# A two-helix minibinder against the acetolactate synthase small subunit

The starting design was a 63-residue minibinder that laid two helices across a mostly helical face of its target, the small subunit of a bacterial acetolactate synthase. All structures and outcomes here came from computer prediction and may not match real binding.

Target sequence: MEKHVLSVLVKNSSGVLSRVSGLFSRRGYNIDSLTVGRTEDPLISRMTITLMGDENVLEQVKKQLNKLEDVIRVINFKADDSVYRELVLIKVKANAENRAAINETVNIFRSKIIDLSTDTLTIELTGDENKISALINLMEEYGIEELVRTGVTALQRGEKTIRNSIESY

Starting binder: DPNLTPEERLERRAAALLRIMGMLARRIRENPGDGEVVENLASSYEYLADQFTETIRELRREQ

Below, residues numbered above 100 belong to the target and the rest to the binder. Helix 1 ran from R13, beside the target's I108 and R110, past L138 to R27, beside N137 and E141. Helix 2 set Y47 and L48 against F109, while N40 and S44 hydrogen-bonded to N137. Each new design was made from the best so far, called the working design, and compared with it.

## The nonpolar patch under both helices

The first substitution was A16I, at a helix 1 alanine that lay against E104 and I108. Predicted affinity was higher than for the starting design. I16 kept both neighbours, and R12 gained a salt bridge to E104, although I20 lost contact with I108. The larger, branched side chain probably covered I108 more fully. A16I was carried forward.

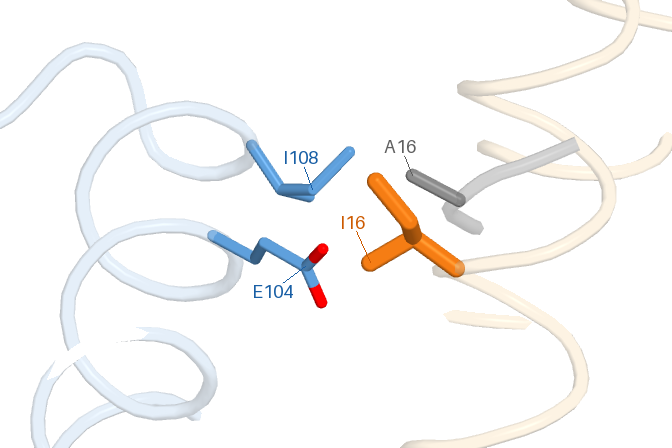
A16I beside E104 and I108, with the old side chain in gray, the new one in orange and target residues in blue. Dashes in these pictures mark polar contacts in a single prediction; the discussion ignores those that don't recur across predictions.

Y47D replaced the helix 2 tyrosine that rested on F109, N130, K131 and A134. In the prediction, it looked like a far worse binder than the working design, and the model could not place it reliably. Aspartate is short and charged, so it presumably could not replace a broad ring lying over nonpolar surface.

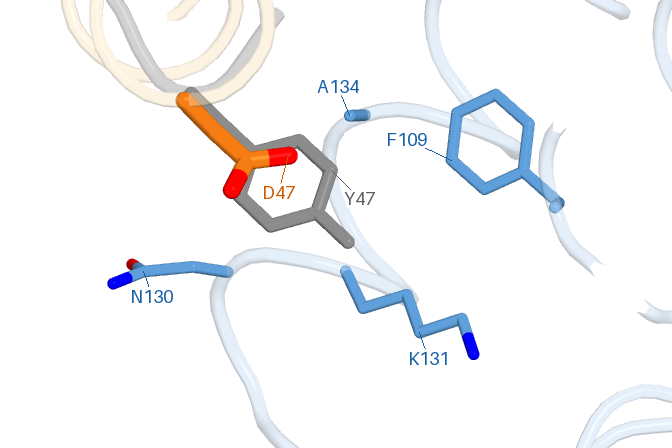
Y47D laid onto the earlier pose, with F109, N130, K131 and A134.

I20L changed a helix 1 residue that by then touched only L138. The substitution helped predicted binding. L20 reached T105 as well as L138, and L48 also came into contact with L138. Leucine branches farther from the backbone than isoleucine, which may have suited this space better. I20L joined the working design.

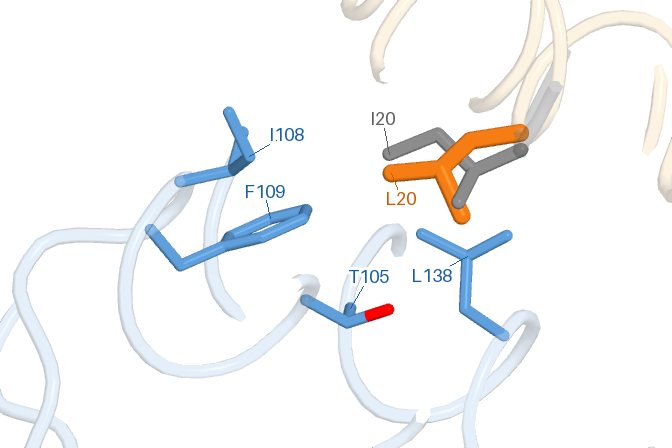
I20L among T105, I108, F109 and L138.

## Around I108, F109 and L138

R13L removed an arginine that lay against I108 and hydrogen-bonded to its backbone, close to the like charge of R110. The variant behaved as a severely compromised binder in the model. L13 still touched I108, but the hydrogen bond was gone and the binder shifted, parting I16 and R19 from E104, and L17 from I108. The arginine may have held this end of the helix in register.

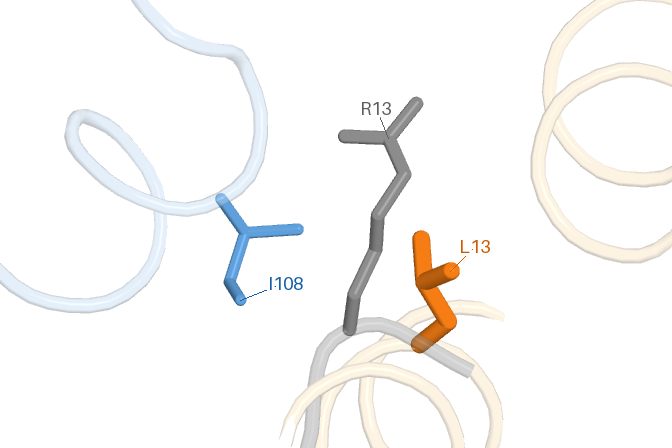
R13L beside I108, with the old binder laid onto the new pose.

L48F put a ring in place of the helix 2 leucine that touched F109 and L138. The prediction marked it as probably a far worse binder, with no dependable placement on the target. Phenylalanine preserved the nonpolar character, so its bulk or rigid shape was the likelier problem.

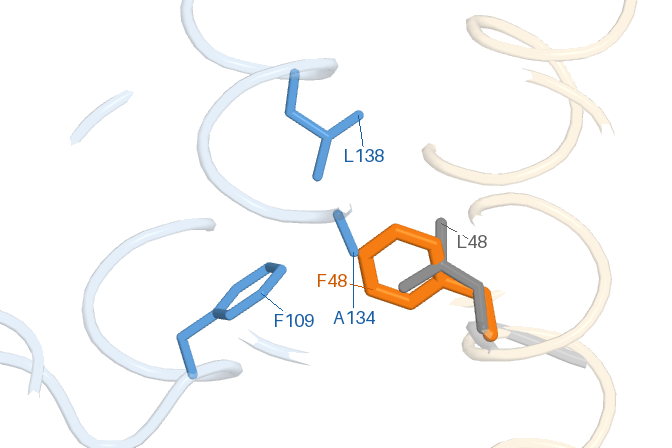
L48F with F109, A134 and L138.

R13M returned to the arginine that hydrogen-bonded to the I108 backbone. Computed affinity was far lower than for the working design, and the binding position was uncertain. Methionine offers much of arginine's length without its charged tip, suggesting that length and nonpolar contact were not enough here.

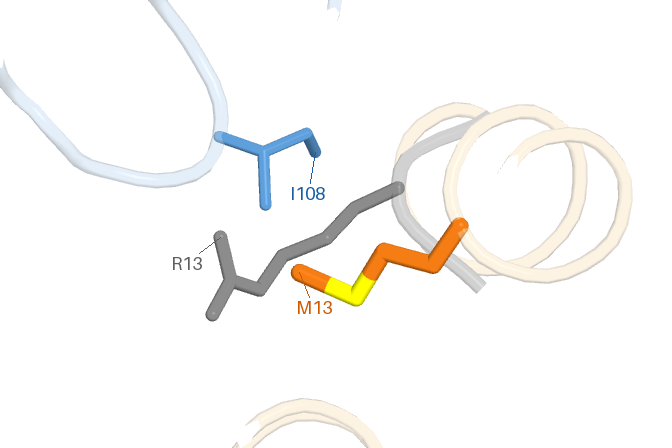
R13M laid onto the earlier pose, beside I108.

R13L/L20F changed both that arginine and the leucine lying against T105 and L138. The modelled pair looked like a much worse binder. F20 touched L138 but not T105, and the binder shifted, with R9 taking over the hydrogen bond to I108. R13L had been very costly alone, so this design said little about phenylalanine at position 20.

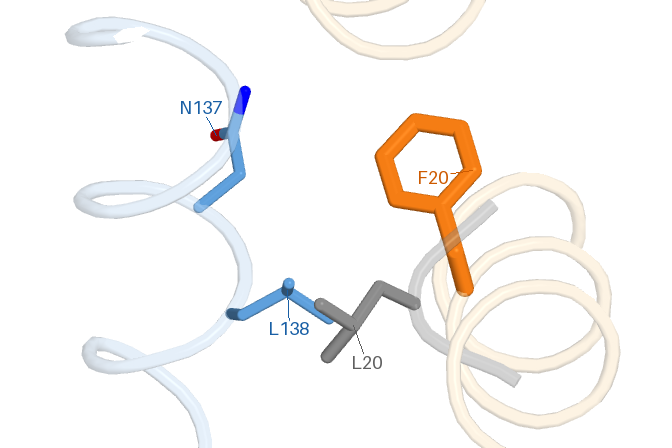
L20F beside N137 and L138, with the old binder laid onto the new pose.

## The N137 rim and outlying positions

R26K/N40T/L41N/S44Q altered the polar rim, where R26 formed a salt bridge with E141, N40 and S44 hydrogen-bonded to N137, L41 leaned on N137 and S44 also touched A134. Together the substitutions badly hurt predicted binding, and no trustworthy arrangement emerged. Rebuilding so much around N137 may have disrupted its hydrogen bonds, but no single substitution could be blamed.

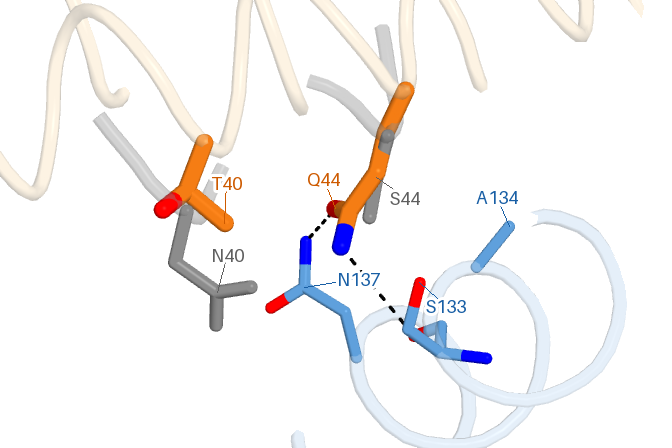
S44Q and N40T near S133, A134 and N137.

Q51E/I56M changed two helix 2 residues that had no consistent contact with the target. In the model, the variant behaved as an improved binder. Neither new residue made steady contact either, so the contacts did not explain the gain. Both substitutions were kept.

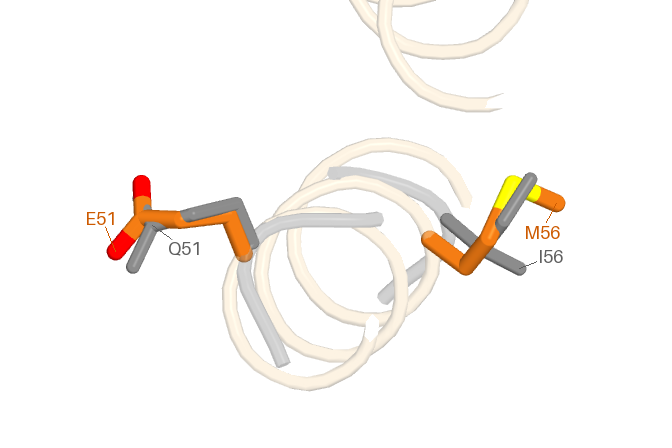
Q51E and I56M, with no target residue close enough to be drawn.

## Along helix 1, from I108 to E141

L17A shortened a leucine that rested on I108. It was predicted to be a far worse binder than the working design. A17 only grazed I108 and L24 lost contact with N137, although E51 gained a salt bridge to R110. That new charge pair apparently could not make up for the lost nonpolar cover.

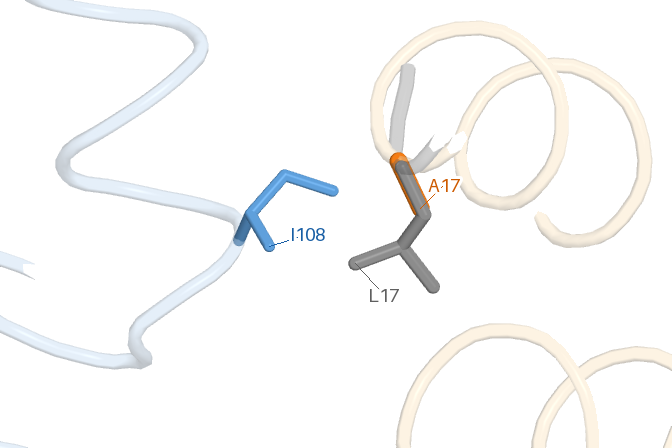
L17A beside I108.

E7A/R27M combined a position without steady target contact and the arginine that hydrogen-bonded to the N137 backbone and formed a salt bridge with E140. Predicted affinity was similar to that of the working design, which stayed unchanged. M27 gave up both polar interactions and lay against E141, while L24 lost contact with N137. The new packing may have offset those losses.

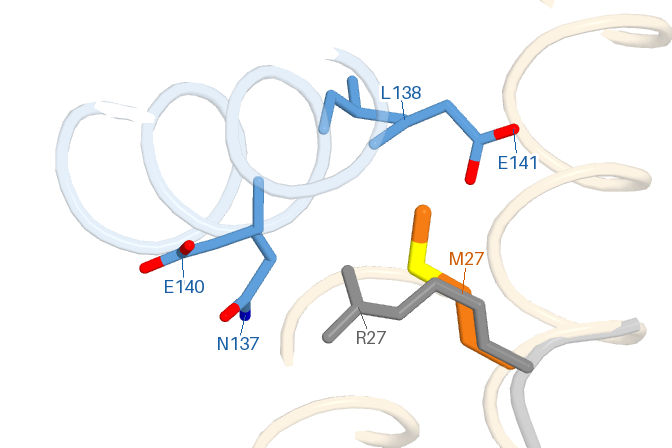
R27M with N137, L138, E140 and E141.

R27M was then tried alone, removing the same links to N137 and E140. It looked neither better nor worse in the prediction and was not adopted. M27 again rested on E141. The arginine's polar contacts therefore seemed dispensable, perhaps because water competes well for such partners at an interface's edge.

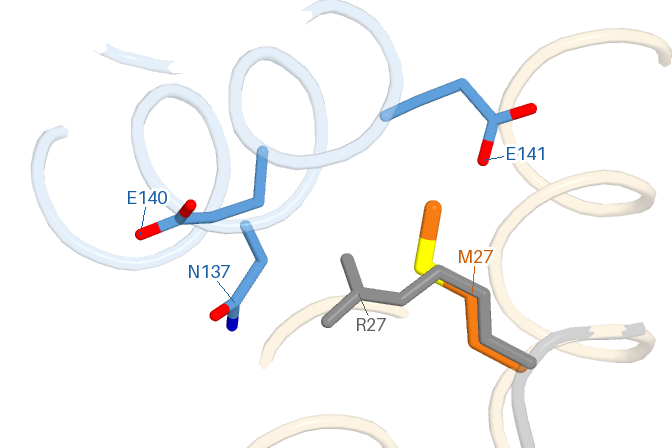
R27M beside N137, E140 and E141.

L20K placed a charge where leucine met T105 and L138. This greatly hurt computed binding, and the model found no convincing way to seat the binder. Burying lysine's charged end against this largely nonpolar patch was probably too costly.

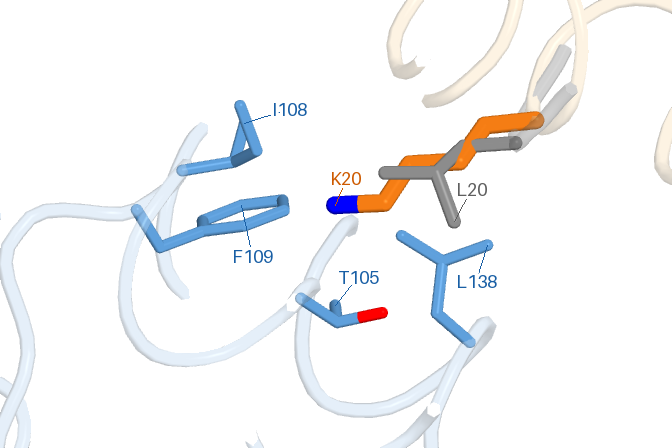
L20K laid onto the earlier pose, among T105, I108, F109 and L138.

R13E reversed the charge of the arginine that bonded to the I108 backbone near R110. The variant behaved as an equivalent binder in the model, and R13 was retained. E13 still touched I108 and traded the hydrogen bond for a salt bridge with R110, while L20 lost contact with T105. Position 13 thus seemed to need a polar anchor, which either charge could supply in its own way but leucine and methionine could not.

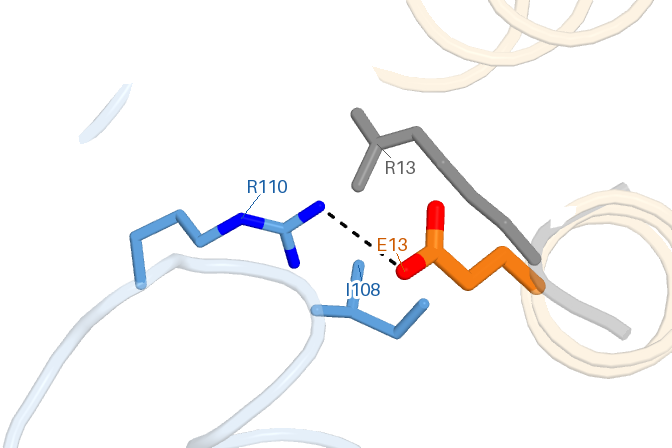
R13E beside I108 and R110.

E8Q/R27M paired another position lacking steady contact with removal of the arginine's links to N137 and E140. The prediction made this probably a neutral change, and it was not kept. Here M27 only brushed N137 and E141, suggesting that even its packing mattered little.

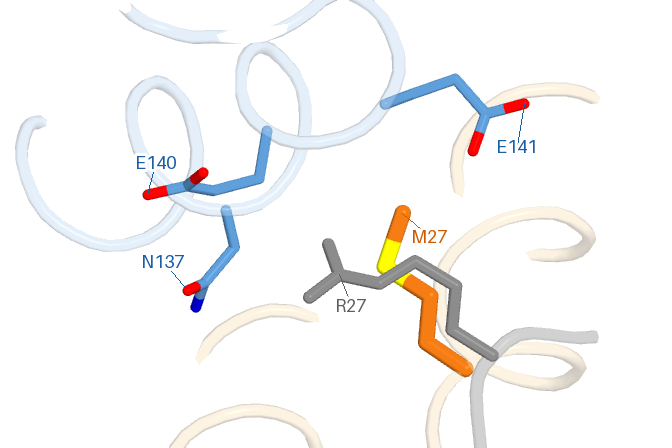
R27M near N137, E140 and E141.

## Both helices along E104, N137 and E141

R13Q/I16A/L41I/S44A changed the arginine anchored to I108, the isoleucine against E104 and I108, the leucine against N137, and the serine that touched A134 and hydrogen-bonded to N137. Expected affinity was far lower. Q13 and A44 stayed in contact but lacked their predecessors' hydrogen bonds, and I41 scarcely reached N137. The R12–E104 salt bridge and N40–N137 hydrogen bond also disappeared. Undoing A16I plausibly contributed, though the effects could not be separated.

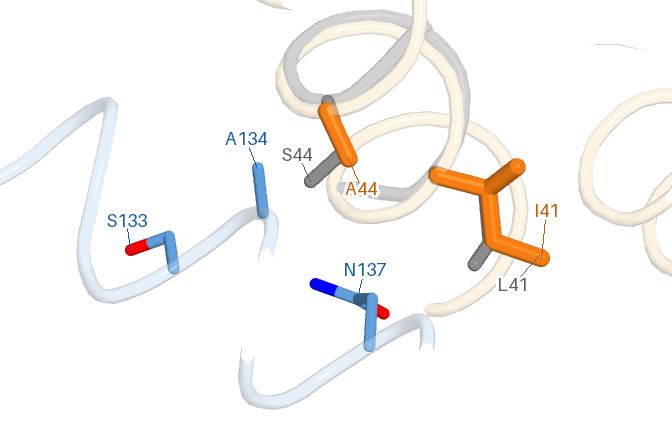
S44A and L41I near S133, A134 and N137.

M23W enlarged a helix 1 methionine that lay against E141. The modelled variant looked like a worse binder than the working design. W23 touched N137, L138 and E141, but L20 lost T105 and L24 lost N137. The large ring may have won its own contacts by nudging its neighbours out of place.

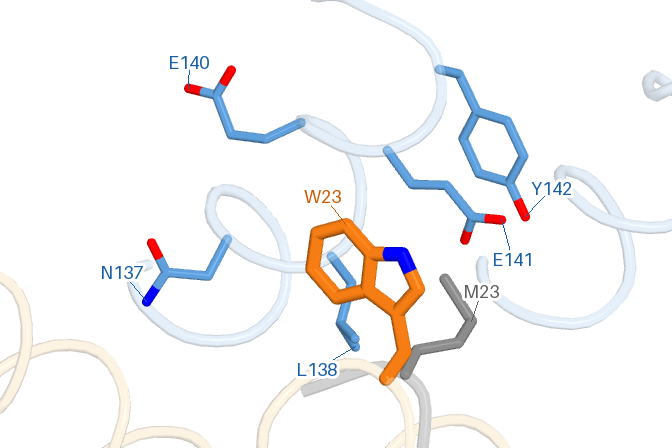
M23W with N137, L138, E140, E141 and Y142.

E7A/R27M/P32A/V37R replaced the arginine linked to N137 and E140, along with three residues lacking steady contact: E7 in helix 1, P32 in the loop and V37 in helix 2. The combination helped predicted binding. M27 rested on E141, R37 reached N137 with a new hydrogen bond, and L24 lost contact with N137. Since E7A/R27M had been neutral, the gain likely involved P32A or V37R. The new hydrogen bond was a plausible cause, but neither substitution was tested alone. All four were carried forward.

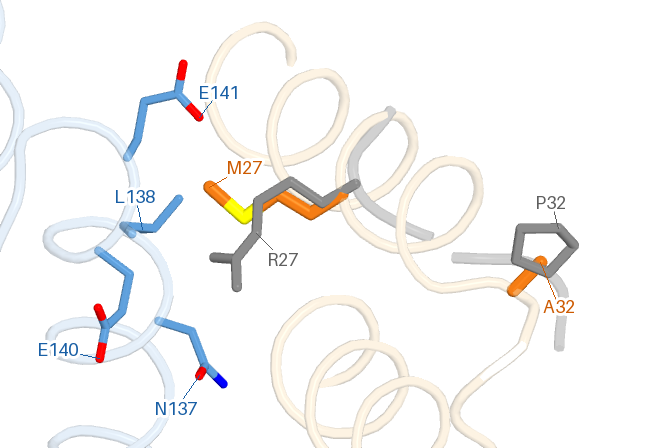
R27M and P32A, with N137, L138, E140 and E141.

R19V/R26Y/N40R/S44L replaced the arginines that formed salt bridges with E104 and E141, and the asparagine and serine that hydrogen-bonded to N137. In the model it behaved as a heavily compromised binder whose position could not be trusted. Losing these polar links, or crowding A134 with leucine, could have been responsible.

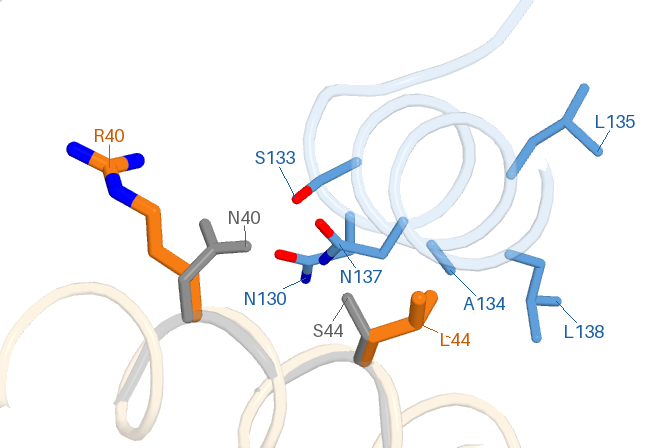
S44L and N40R laid onto the earlier pose, near N130, S133, A134, L135, N137 and L138.

## The whole interface

The best design overall carried E7A/A16I/I20L/R27M/P32A/V37R/Q51E/I56M. It was predicted to bind far better than the starting design, with a confidently modelled interface.

Final binder: DPNLTPAERLERRAAILLRLMGMLARMIRENAGDGERVENLASSYEYLADEFTETMRELRREQ

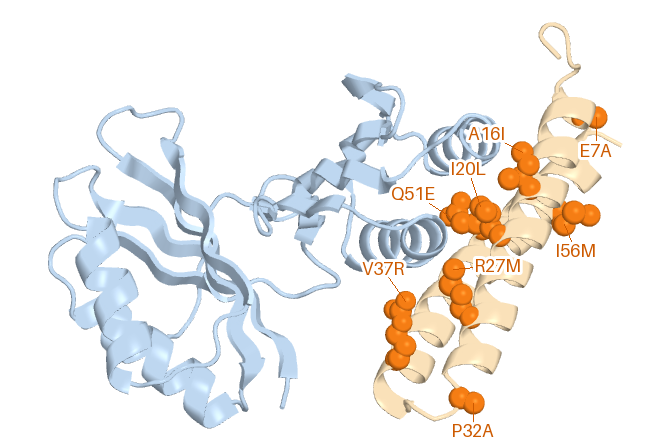
The final complex, with the target in pale blue, the binder in pale orange and side chains that differ from the start as orange spheres.

The predictions favored nonpolar side chains fitted closely to the target's I108, F109 and L138: isoleucine at binder position 16, leucines at 17, 20 and 48, and tyrosine at 47. They disfavored shrinking L17, putting a charge at 20 or 47, and forcing larger rings into 23 or 48.

Around that core, they favored a charged anchor at 13, either arginine bonding to the I108 backbone or glutamate pairing with R110, over a purely nonpolar residue. The best design also paired R12 and R19 with E104 and R26 with E141, and hydrogen-bonded R37, N40 and S44 to N137, though these were never tested individually. Position 27 accepted either arginine or methionine, but the predictions favored preserving the rest of this polar rim over replacing several of its contacts at once.